Shaping an antibody Fv against a single-stranded DNA-binding protein

The surface covered by the binder consisted of a largely hydrophobic patch of beta strands, a neighbouring helix and adjoining loops. It belonged to a single-stranded DNA-binding protein from Pterygota, the winged insects.

Target: MEKTLNEVTLLGRVGGEPQKRGTEEHPVVIFSLATHTNYKYDTGEFVQRTDWHRICVFKPTLRDTVYTYLKKGQRVYVSGRLTYGEIKDEAGNPRTTTAIVADDVIFFQSDSS

Starting Fv: VH: EVQLQQSGAELVRPGASVKLSCTGSGFRMGLKLTHWVKQRPEQGLEWIGRIFPKINIIKYDPKFQGKATMTADTSSNTAYLQLSSLTSEDTAVYYCARSKNPILYYWGQGTTLTVSS VL: DIVMTQSQKFMSTSVGDRVSVTCKASQNIKKYLAWYQQKPGQSPKALIYSISKRASGVPDRFTGSGSGTDFTLTISNVQSEDLAEYFCQQMFGDTTTFGAGTKLELK

In silico complex, binder last:
Amino acid sequence: MEKTLNEVTLLGRVGGEPQKRGTEEHPVVIFSLATHTNYKYDTGEFVQRTDWHRICVFKPTLRDTVYTYLKKGQRVYVSGRLTYGEIKDEAGNPRTTTAIVADDVIFFQSDSS
Amino acid sequence: EVQLQQSGAELVRPGASVKLSCTGSGFRMGLKLTHWVKQRPEQGLEWIGRIFPKINIIKYDPKFQGKATMTADTSSNTAYLQLSSLTSEDTAVYYCARSKNPILYYWGQGTTLTVSS
Amino acid sequence: DIVMTQSQKFMSTSVGDRVSVTCKASQNIKKYLAWYQQKPGQSPKALIYSISKRASGVPDRFTGSGSGTDFTLTISNVQSEDLAEYFCQQMFGDTTTFGAGTKLELK
Repeated sequence: MEKTLNEVTLLGRVGGEPQKRGTEEHPVVIFSLATHTNYKYDTGEFVQRTDWHRICVFKPTLRDTVYTYLKKGQRVYVSGRLTYGEIKDEAGNPRTTTAIVADDVIFFQSDSS
Repeated sequence: EVQLQQSGAELVRPGASVKLSCTGSGFRMGLKLTHWVKQRPEQGLEWIGRIFPKINIIKYDPKFQGKATMTADTSSNTAYLQLSSLTSEDTAVYYCARSKNPILYYWGQGTTLTVSS
Repeated sequence: DIVMTQSQKFMSTSVGDRVSVTCKASQNIKKYLAWYQQKPGQSPKALIYSISKRASGVPDRFTGSGSGTDFTLTISNVQSEDLAEYFCQQMFGDTTTFGAGTKLELK
């Protein structure tokens, strides 16, 4: 089988408490992660943009650790892969969704500064 | 399998510096947190700090700020602990450990440091 | 700095007994507590995390309990291989700290 590569790394802050989702046979823990980009327009205007990433954790022990310890505002490093799906909005229109399936989540406890 | 192999025992004089090493196998040390822990018989376990080499995020316990310097060499998969201005209070066993968020799951065998005149 | 206090330095017990090792935090650390076992001549080994969850491979006779500031590691049906030193650890603060340890000895 031909090799491909799908790798994502993120460093950011957790947006809310992790949530348990999925089925008993295929459980998942989901959380949001914020990252920032700063840039300056030619006009001199400074802008900060925040991107929100959906992080999905399927690995059993990582899933348990994330659900047990991860808290809102915590600084984390995530490595994983991009995945795409489709959902329908309330009007029935298809919408592309994206998520990062985590291979690892590294906690930097208590960065309260 | 994940293993941490530490450097051998050291006997050093007061005032000197020493650099202890911790080499990982079965994982990429640059992509994990490495912790350092000091153990003296009457003092138990004292956390020195942690390092995440990929993006060089380092945290020291304030008691070790200025005493300890943590670095890593990702090409040799080795973490280092340098201790400066050694005194008899630095005589201890030093452990490296890899976290399995946030738990210290994998430990090296320890390095005995003796500071003696 | 969060201080973890293990008031008993030594505890004597017999095989088959039930023993409890205590640990007190200087402030509320919520569920961010772990226990480690260190046998003579060996490195520490993780036993319990999140107050009461056993690490992989840890026998059922090891149980953790407590909340907030007061925590207990209980060993039921003590075995000879349980002779070791036991340390609690807080993982709540920006830094982590350990208790001074409790050595479990046979009578």

All structures were modelled, and every verdict on binding was a prediction drawn from them, not a measurement. Binder residues carry H: for heavy or L: for light, target residues have no prefix, and numbering is sequential along each chain.

Initially, H:L33 and H:F52 lay against I106 and F108, H:K32 formed a salt bridge with D104, and both chains surrounded Y69 on the helix. Each candidate was built from and compared with the reference, the best design up to that point.

Candidate 1, H:I55V in CDR-H2, was expected to help. Valine rested against L11 on a strand just as isoleucine had, so the contacts did not explain the advantage of the smaller side chain. This became the reference.

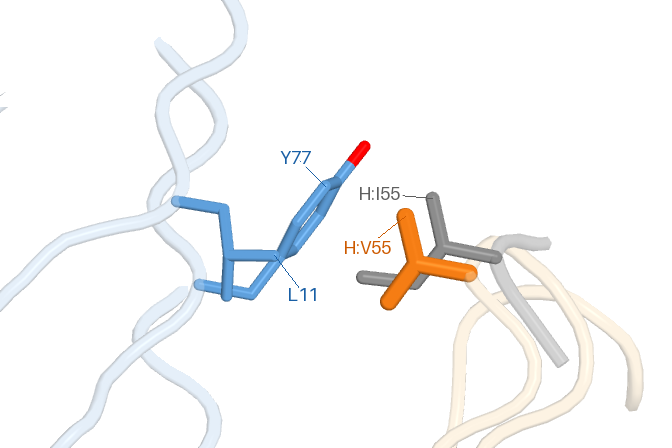
H:I55V near L11 and Y77, with the old side chain gray, the new one orange and target residues blue. Throughout, dashed lines are the polar contacts of just the one model drawn; only those that persist from model to model count as bonds in the text.

Candidate 2, L:G93I + L:T95Y in CDR-L3, left predicted affinity about the same. Isoleucine exchanged glycine's backbone hydrogen bond to Q109 for contact with S112, and tyrosine grazed D111. That aspartate gained a salt bridge with H:K59 but also approached the negative L:D94, effects that may have cancelled. Neither replacement was kept.

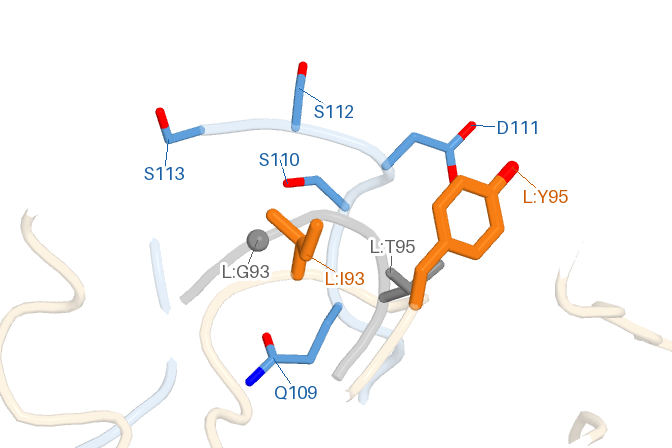
L:G93I + L:T95Y beside target residues Q109 to S113.

Candidate 3, L:Y32G in CDR-L1, was predicted to be neutral. The ring had leaned on Y69 and K71, whereas glycine hardly reached Y69. New hydrogen bonds to Y69 from L:K31 and L:S50 perhaps compensated. The tyrosine stayed.

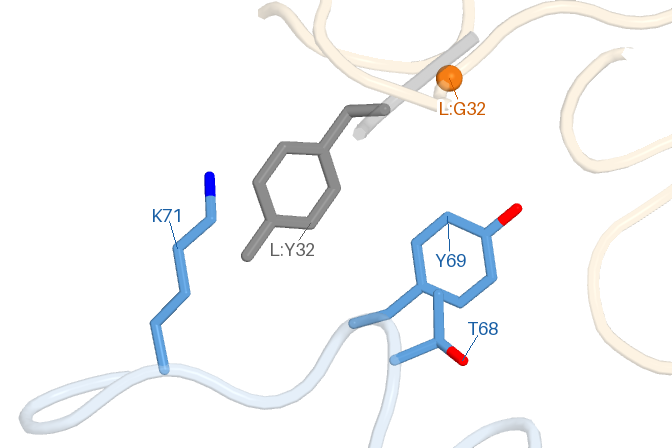
L:Y32G with T68, Y69 and K71.

Candidate 4, H:P102L + L:F92K, brought a predicted gain. In CDR-H3, leucine kept proline's contact with Y69 and also reached F107. In CDR-L3, phenylalanine had only brushed K71, while lysine hydrogen-bonded to the backbone of D111 and S113 in the target's C-terminal tail. L:K30 and L:Y32 engaged the tail too. Leucine plausibly suited the aromatic pair, and lysine the acidic, polar tail, but their contributions could not be separated. Both entered the reference.

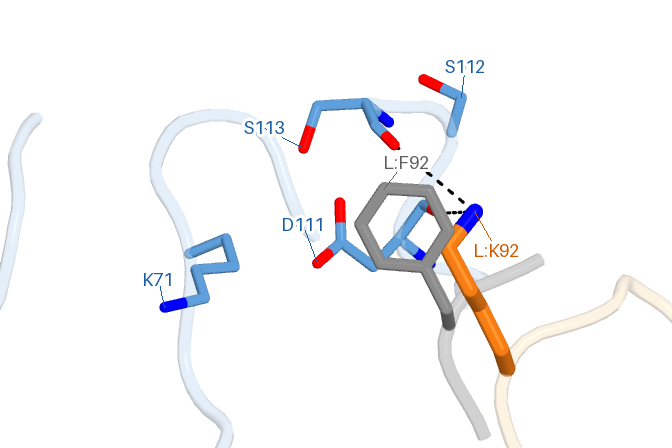
L:F92K with K71, D111, S112 and S113.

Candidate 5, H:L102M, made no appreciable difference to predicted binding. Methionine lay against Y69 and F107 as leucine had, suggesting that either hydrophobic side chain could fill the space. The reference was unchanged.

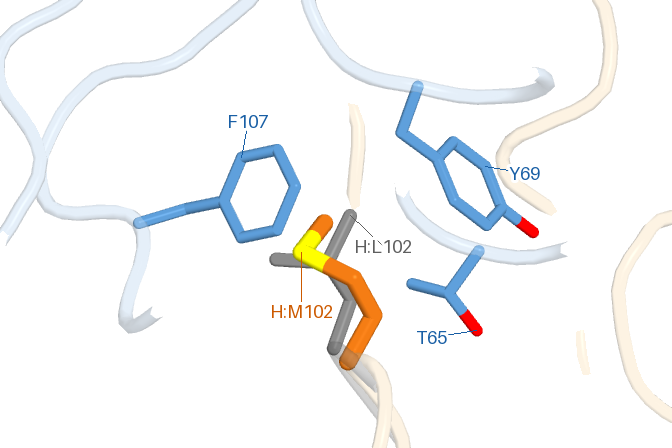
H:L102M among T65, Y69 and F107.

Candidate 6, H:L31Q + L:K92H, was expected to hurt. In CDR-H1, both leucine and glutamine made only marginal contact. Histidine, shorter than lysine and mostly uncharged, gave up the hydrogen bonds to D111 and S113, and L:K30 lost its salt bridge to D111. A looser tail was the likelier cause, and the pair was dropped.

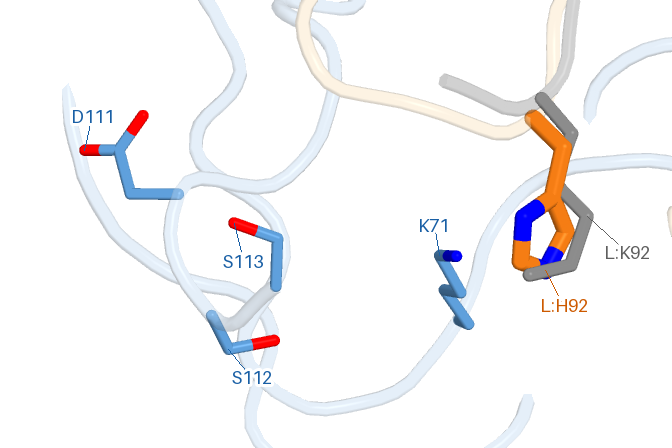
L:K92H with K71, D111, S112 and S113.

Candidate 7, L:Y32R + L:G93D, gave a predicted loss. Arginine preserved tyrosine's contacts with Y69 and formed a salt bridge with D111, while the new aspartate's backbone bonded to S110. However, L:K92 lost hydrogen bonds to the tail and L:K30 no longer rested against D111. The new contacts apparently did not repay those displaced, and the reference stood.

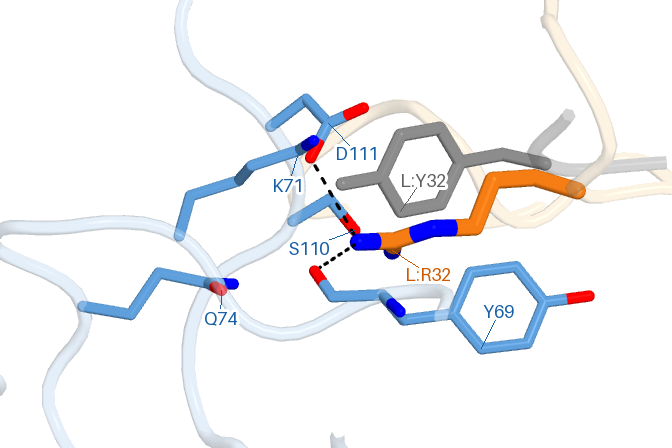
L:Y32R near Y69, K71, S110 and D111.

Candidate 8, H:N101D + L:K92F, was expected to reduce affinity sharply. Asparagine had hydrogen-bonded to T65 on the helix, whereas aspartate here merely skimmed T61 and T65. Phenylalanine traded lysine's bonds to D111 and S113 for a backbone bond to S110, and L:K30 and L:Y32 slipped from D111. Either replacement could have contributed, and the candidate was discarded.

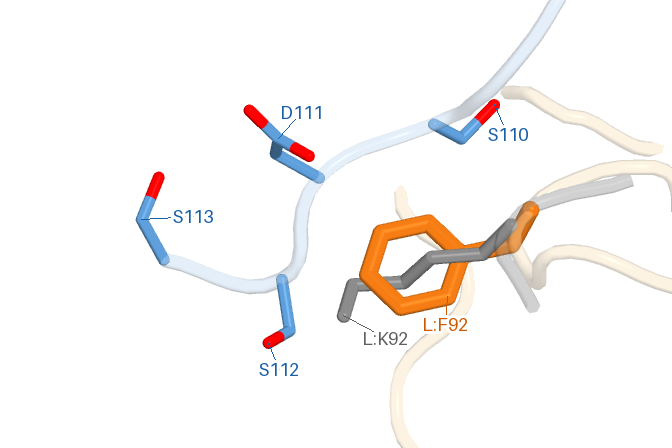
L:K92F beside target residues S110 to S113.

Candidate 9, H:L31R + H:N101D + H:L102M, was expected to enhance affinity. Where leucine had scarcely met the target, H:R31 formed a salt bridge with E7. This time H:D101 kept the hydrogen bond to T65 and contacted T61, while H:M102 still covered Y69 and F107. Light-chain contacts along the helix were reshuffled. Since methionine alone had been neutral, the salt bridge was an attractive explanation, although it was never isolated. All three replacements passed into the reference.

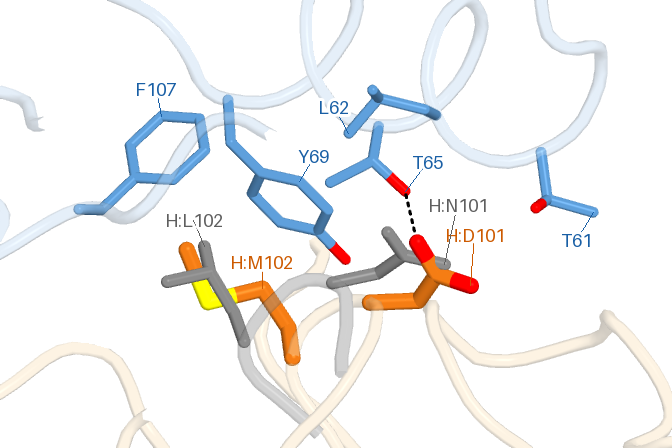
H:N101D + H:L102M with T61, L62, T65, Y69 and F107.

Candidate 10, H:I57W + H:K100N, produced a predicted loss. Isoleucine in CDR-H2 had spanned L11 and F108, but tryptophan met only F108, and H:R50 lost its hydrogen bond to that residue's backbone. Asparagine gave up lysine's faint contact with T61. The bulky ring may have fitted the strands poorly. Neither was retained.

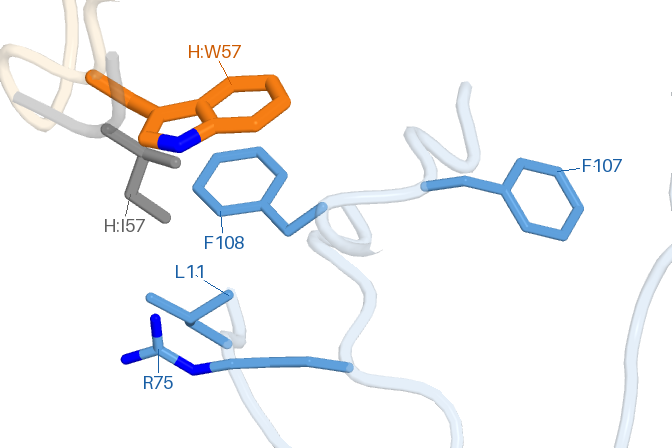
H:I57W with L11, R75, F107 and F108.

Candidate 11, H:I57S + L:K31L + L:D94Y, was expected to hurt considerably. Serine retained F108 but lost L11. Leucine gave up lysine's close contact with T68 and backbone bond to Y69, and tyrosine lay along S112 and S113 in place of aspartate's bond to S110. The salt bridge from L:K30 to D111 also disappeared. With strands, helix and tail all disturbed, no single cause emerged, and the set was rejected.

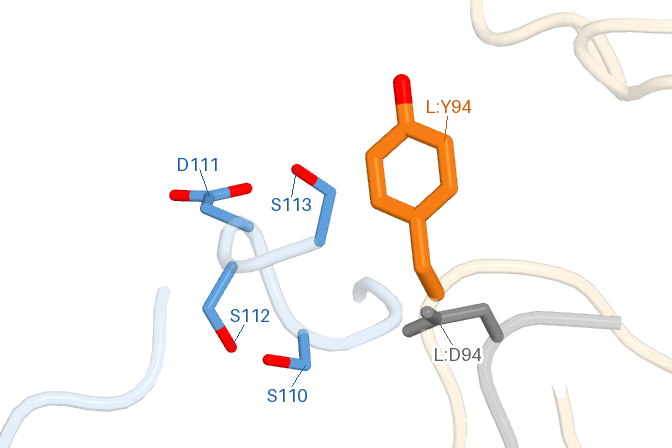
L:D94Y beside target residues S110 to S113.

For candidate 12, L:K30N + L:G93S, the predicted loss was large. Lysine had paired with D111 and hydrogen-bonded to S113, while glycine had just grazed S110. Neither new residue held a steady contact, and L:Y32 and L:K92 also lost bonds to D111. This suggested a cooperative network supported by the lysine's charge, although replacing glycine could also have altered CDR-L3. The reference remained.

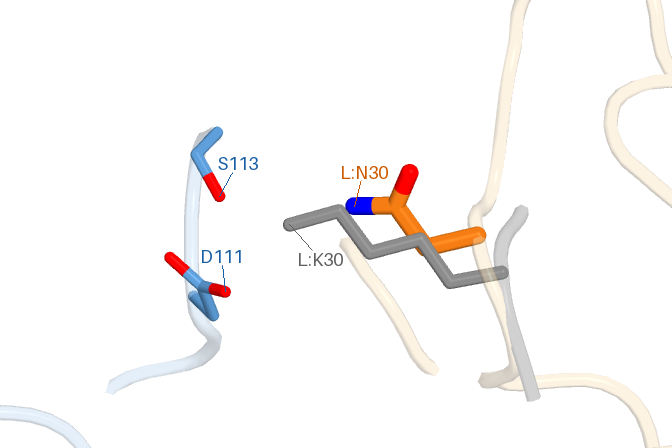
L:K30N with D111 and S113.

Candidate 13, H:R50K + H:D101E + L:S50D, was expected to reduce affinity. H:K50 preserved the bond to the F108 backbone, and L:D50 the bond to Y69. The longer glutamate still touched T61 but no longer bonded to T65, and L:Y32 and L:K92 lost bonds to D111. Even chemically modest replacements seemed able to upset hydrogen-bond geometry, and none was kept.

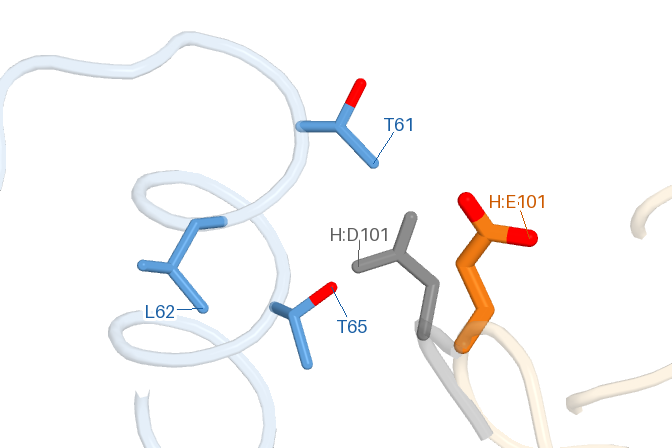
H:D101E with T61, L62 and T65.

Candidate 14, L:K31R, was expected neither to help nor to hurt. Arginine reproduced lysine's contact with T68 and backbone bond to Y69, consistent with their similarly long, positive side chains. Lysine stayed.

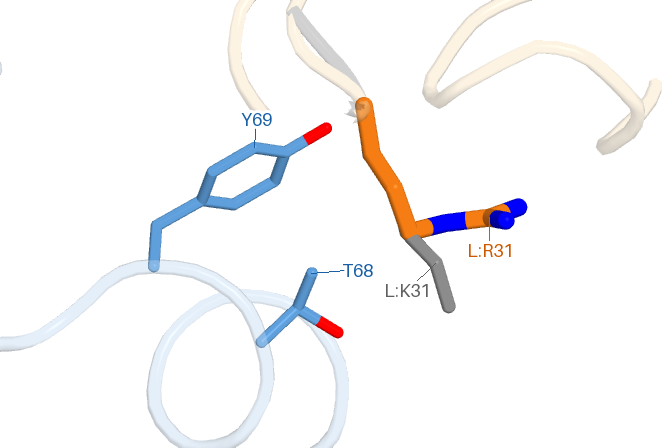
L:K31R beside T68 and Y69.

Candidate 15, L:Y32I, led to a large predicted loss. Isoleucine still met Y69 but, lacking tyrosine's reach and hydroxyl, lost D111. Contacts made by L:K30, H:R50 and H:D101 went as well. Glycine had been tolerated here before the tyrosine engaged D111, so the position had probably gained importance once the tail was held. The replacement was dropped.

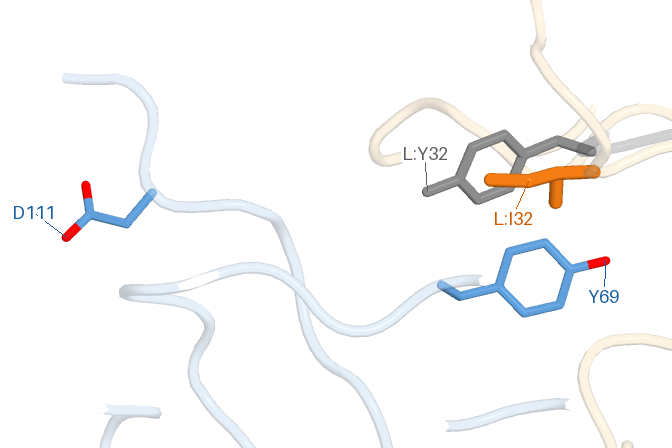
L:Y32I with Y69 and D111.

Candidate 16, H:F52W + H:K54I, was expected to reduce affinity greatly. Phenylalanine had nestled among Y77, I106 and F108, with lysine alongside Y77. The variant could not be placed reliably on the target, so its contacts were unknown and crowding by tryptophan was only a guess. The pair was set aside.

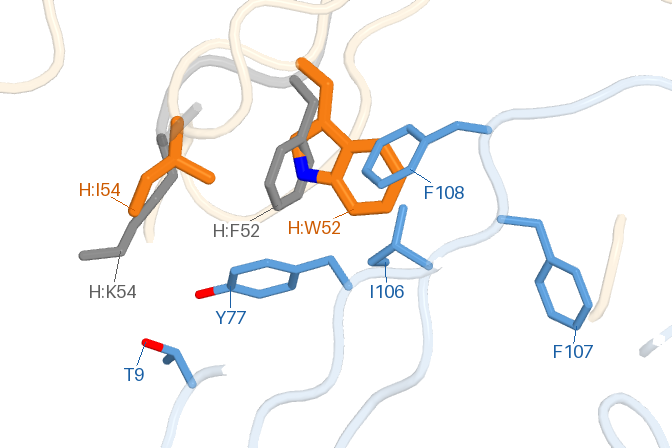
H:F52W + H:K54I laid onto the reference pose, near Y77, I106 and F108.

With candidate 17, H:K54R, predicted affinity held steady. Arginine lay against Y77 as lysine had, presumably because either long side chain could run along the ring. The reference was retained.

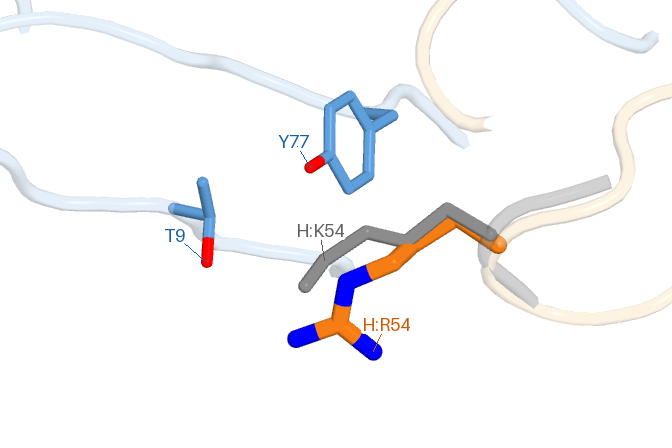
H:K54R with T9 and Y77.

The best design overall was candidate 9, with predicted binding far better than at the start. Relative to the starting Fv, it carried H:L31R + H:I55V + H:N101D + H:P102M + L:F92K, and its interface was modelled with confidence.

Final Fv: VH: EVQLQQSGAELVRPGASVKLSCTGSGFRMGRKLTHWVKQRPEQGLEWIGRIFPKVNIIKYDPKFQGKATMTADTSSNTAYLQLSSLTSEDTAVYYCARSKDMILYYWGQGTTLTVSS VL: DIVMTQSQKFMSTSVGDRVSVTCKASQNIKKYLAWYQQKPGQSPKALIYSISKRASGVPDRFTGSGSGTDFTLTISNVQSEDLAEYFCQQMKGDTTTFGAGTKLELK

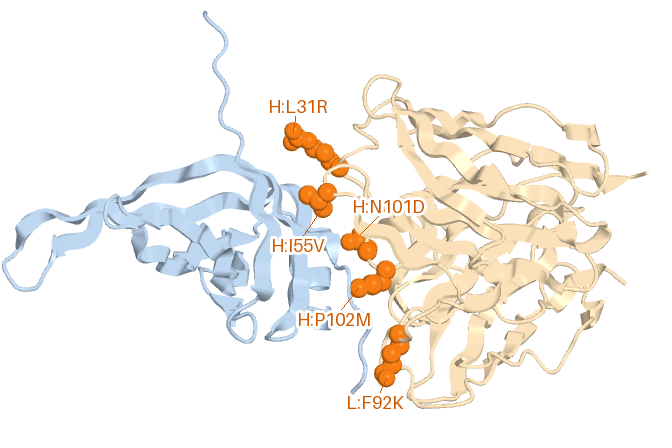
The final complex, with the target pale blue, the binder pale orange and side chains differing from the start as orange spheres.

Over the strands, the predictions favored moderately sized hydrophobic side chains, with H:L33, H:F52, H:V55 and H:I57 covering L11, Y77, I106 and F108. Positive residues bordered them, H:R28 and H:R31 facing E7 and H:K32 facing D104. At the helix, they favored a short polar residue at H:101 for T65, leucine or methionine at H:102 for Y69 and nearby F107, and lysine or arginine at L:31. Around D111, they favored positive charge and hydrogen-bond donors, supplied by L:K30, L:Y32 and L:K92. They disfavored disturbing that network and, on the evidence of combined replacements only, placing tryptophan at H:52 or H:57 or serine at H:57.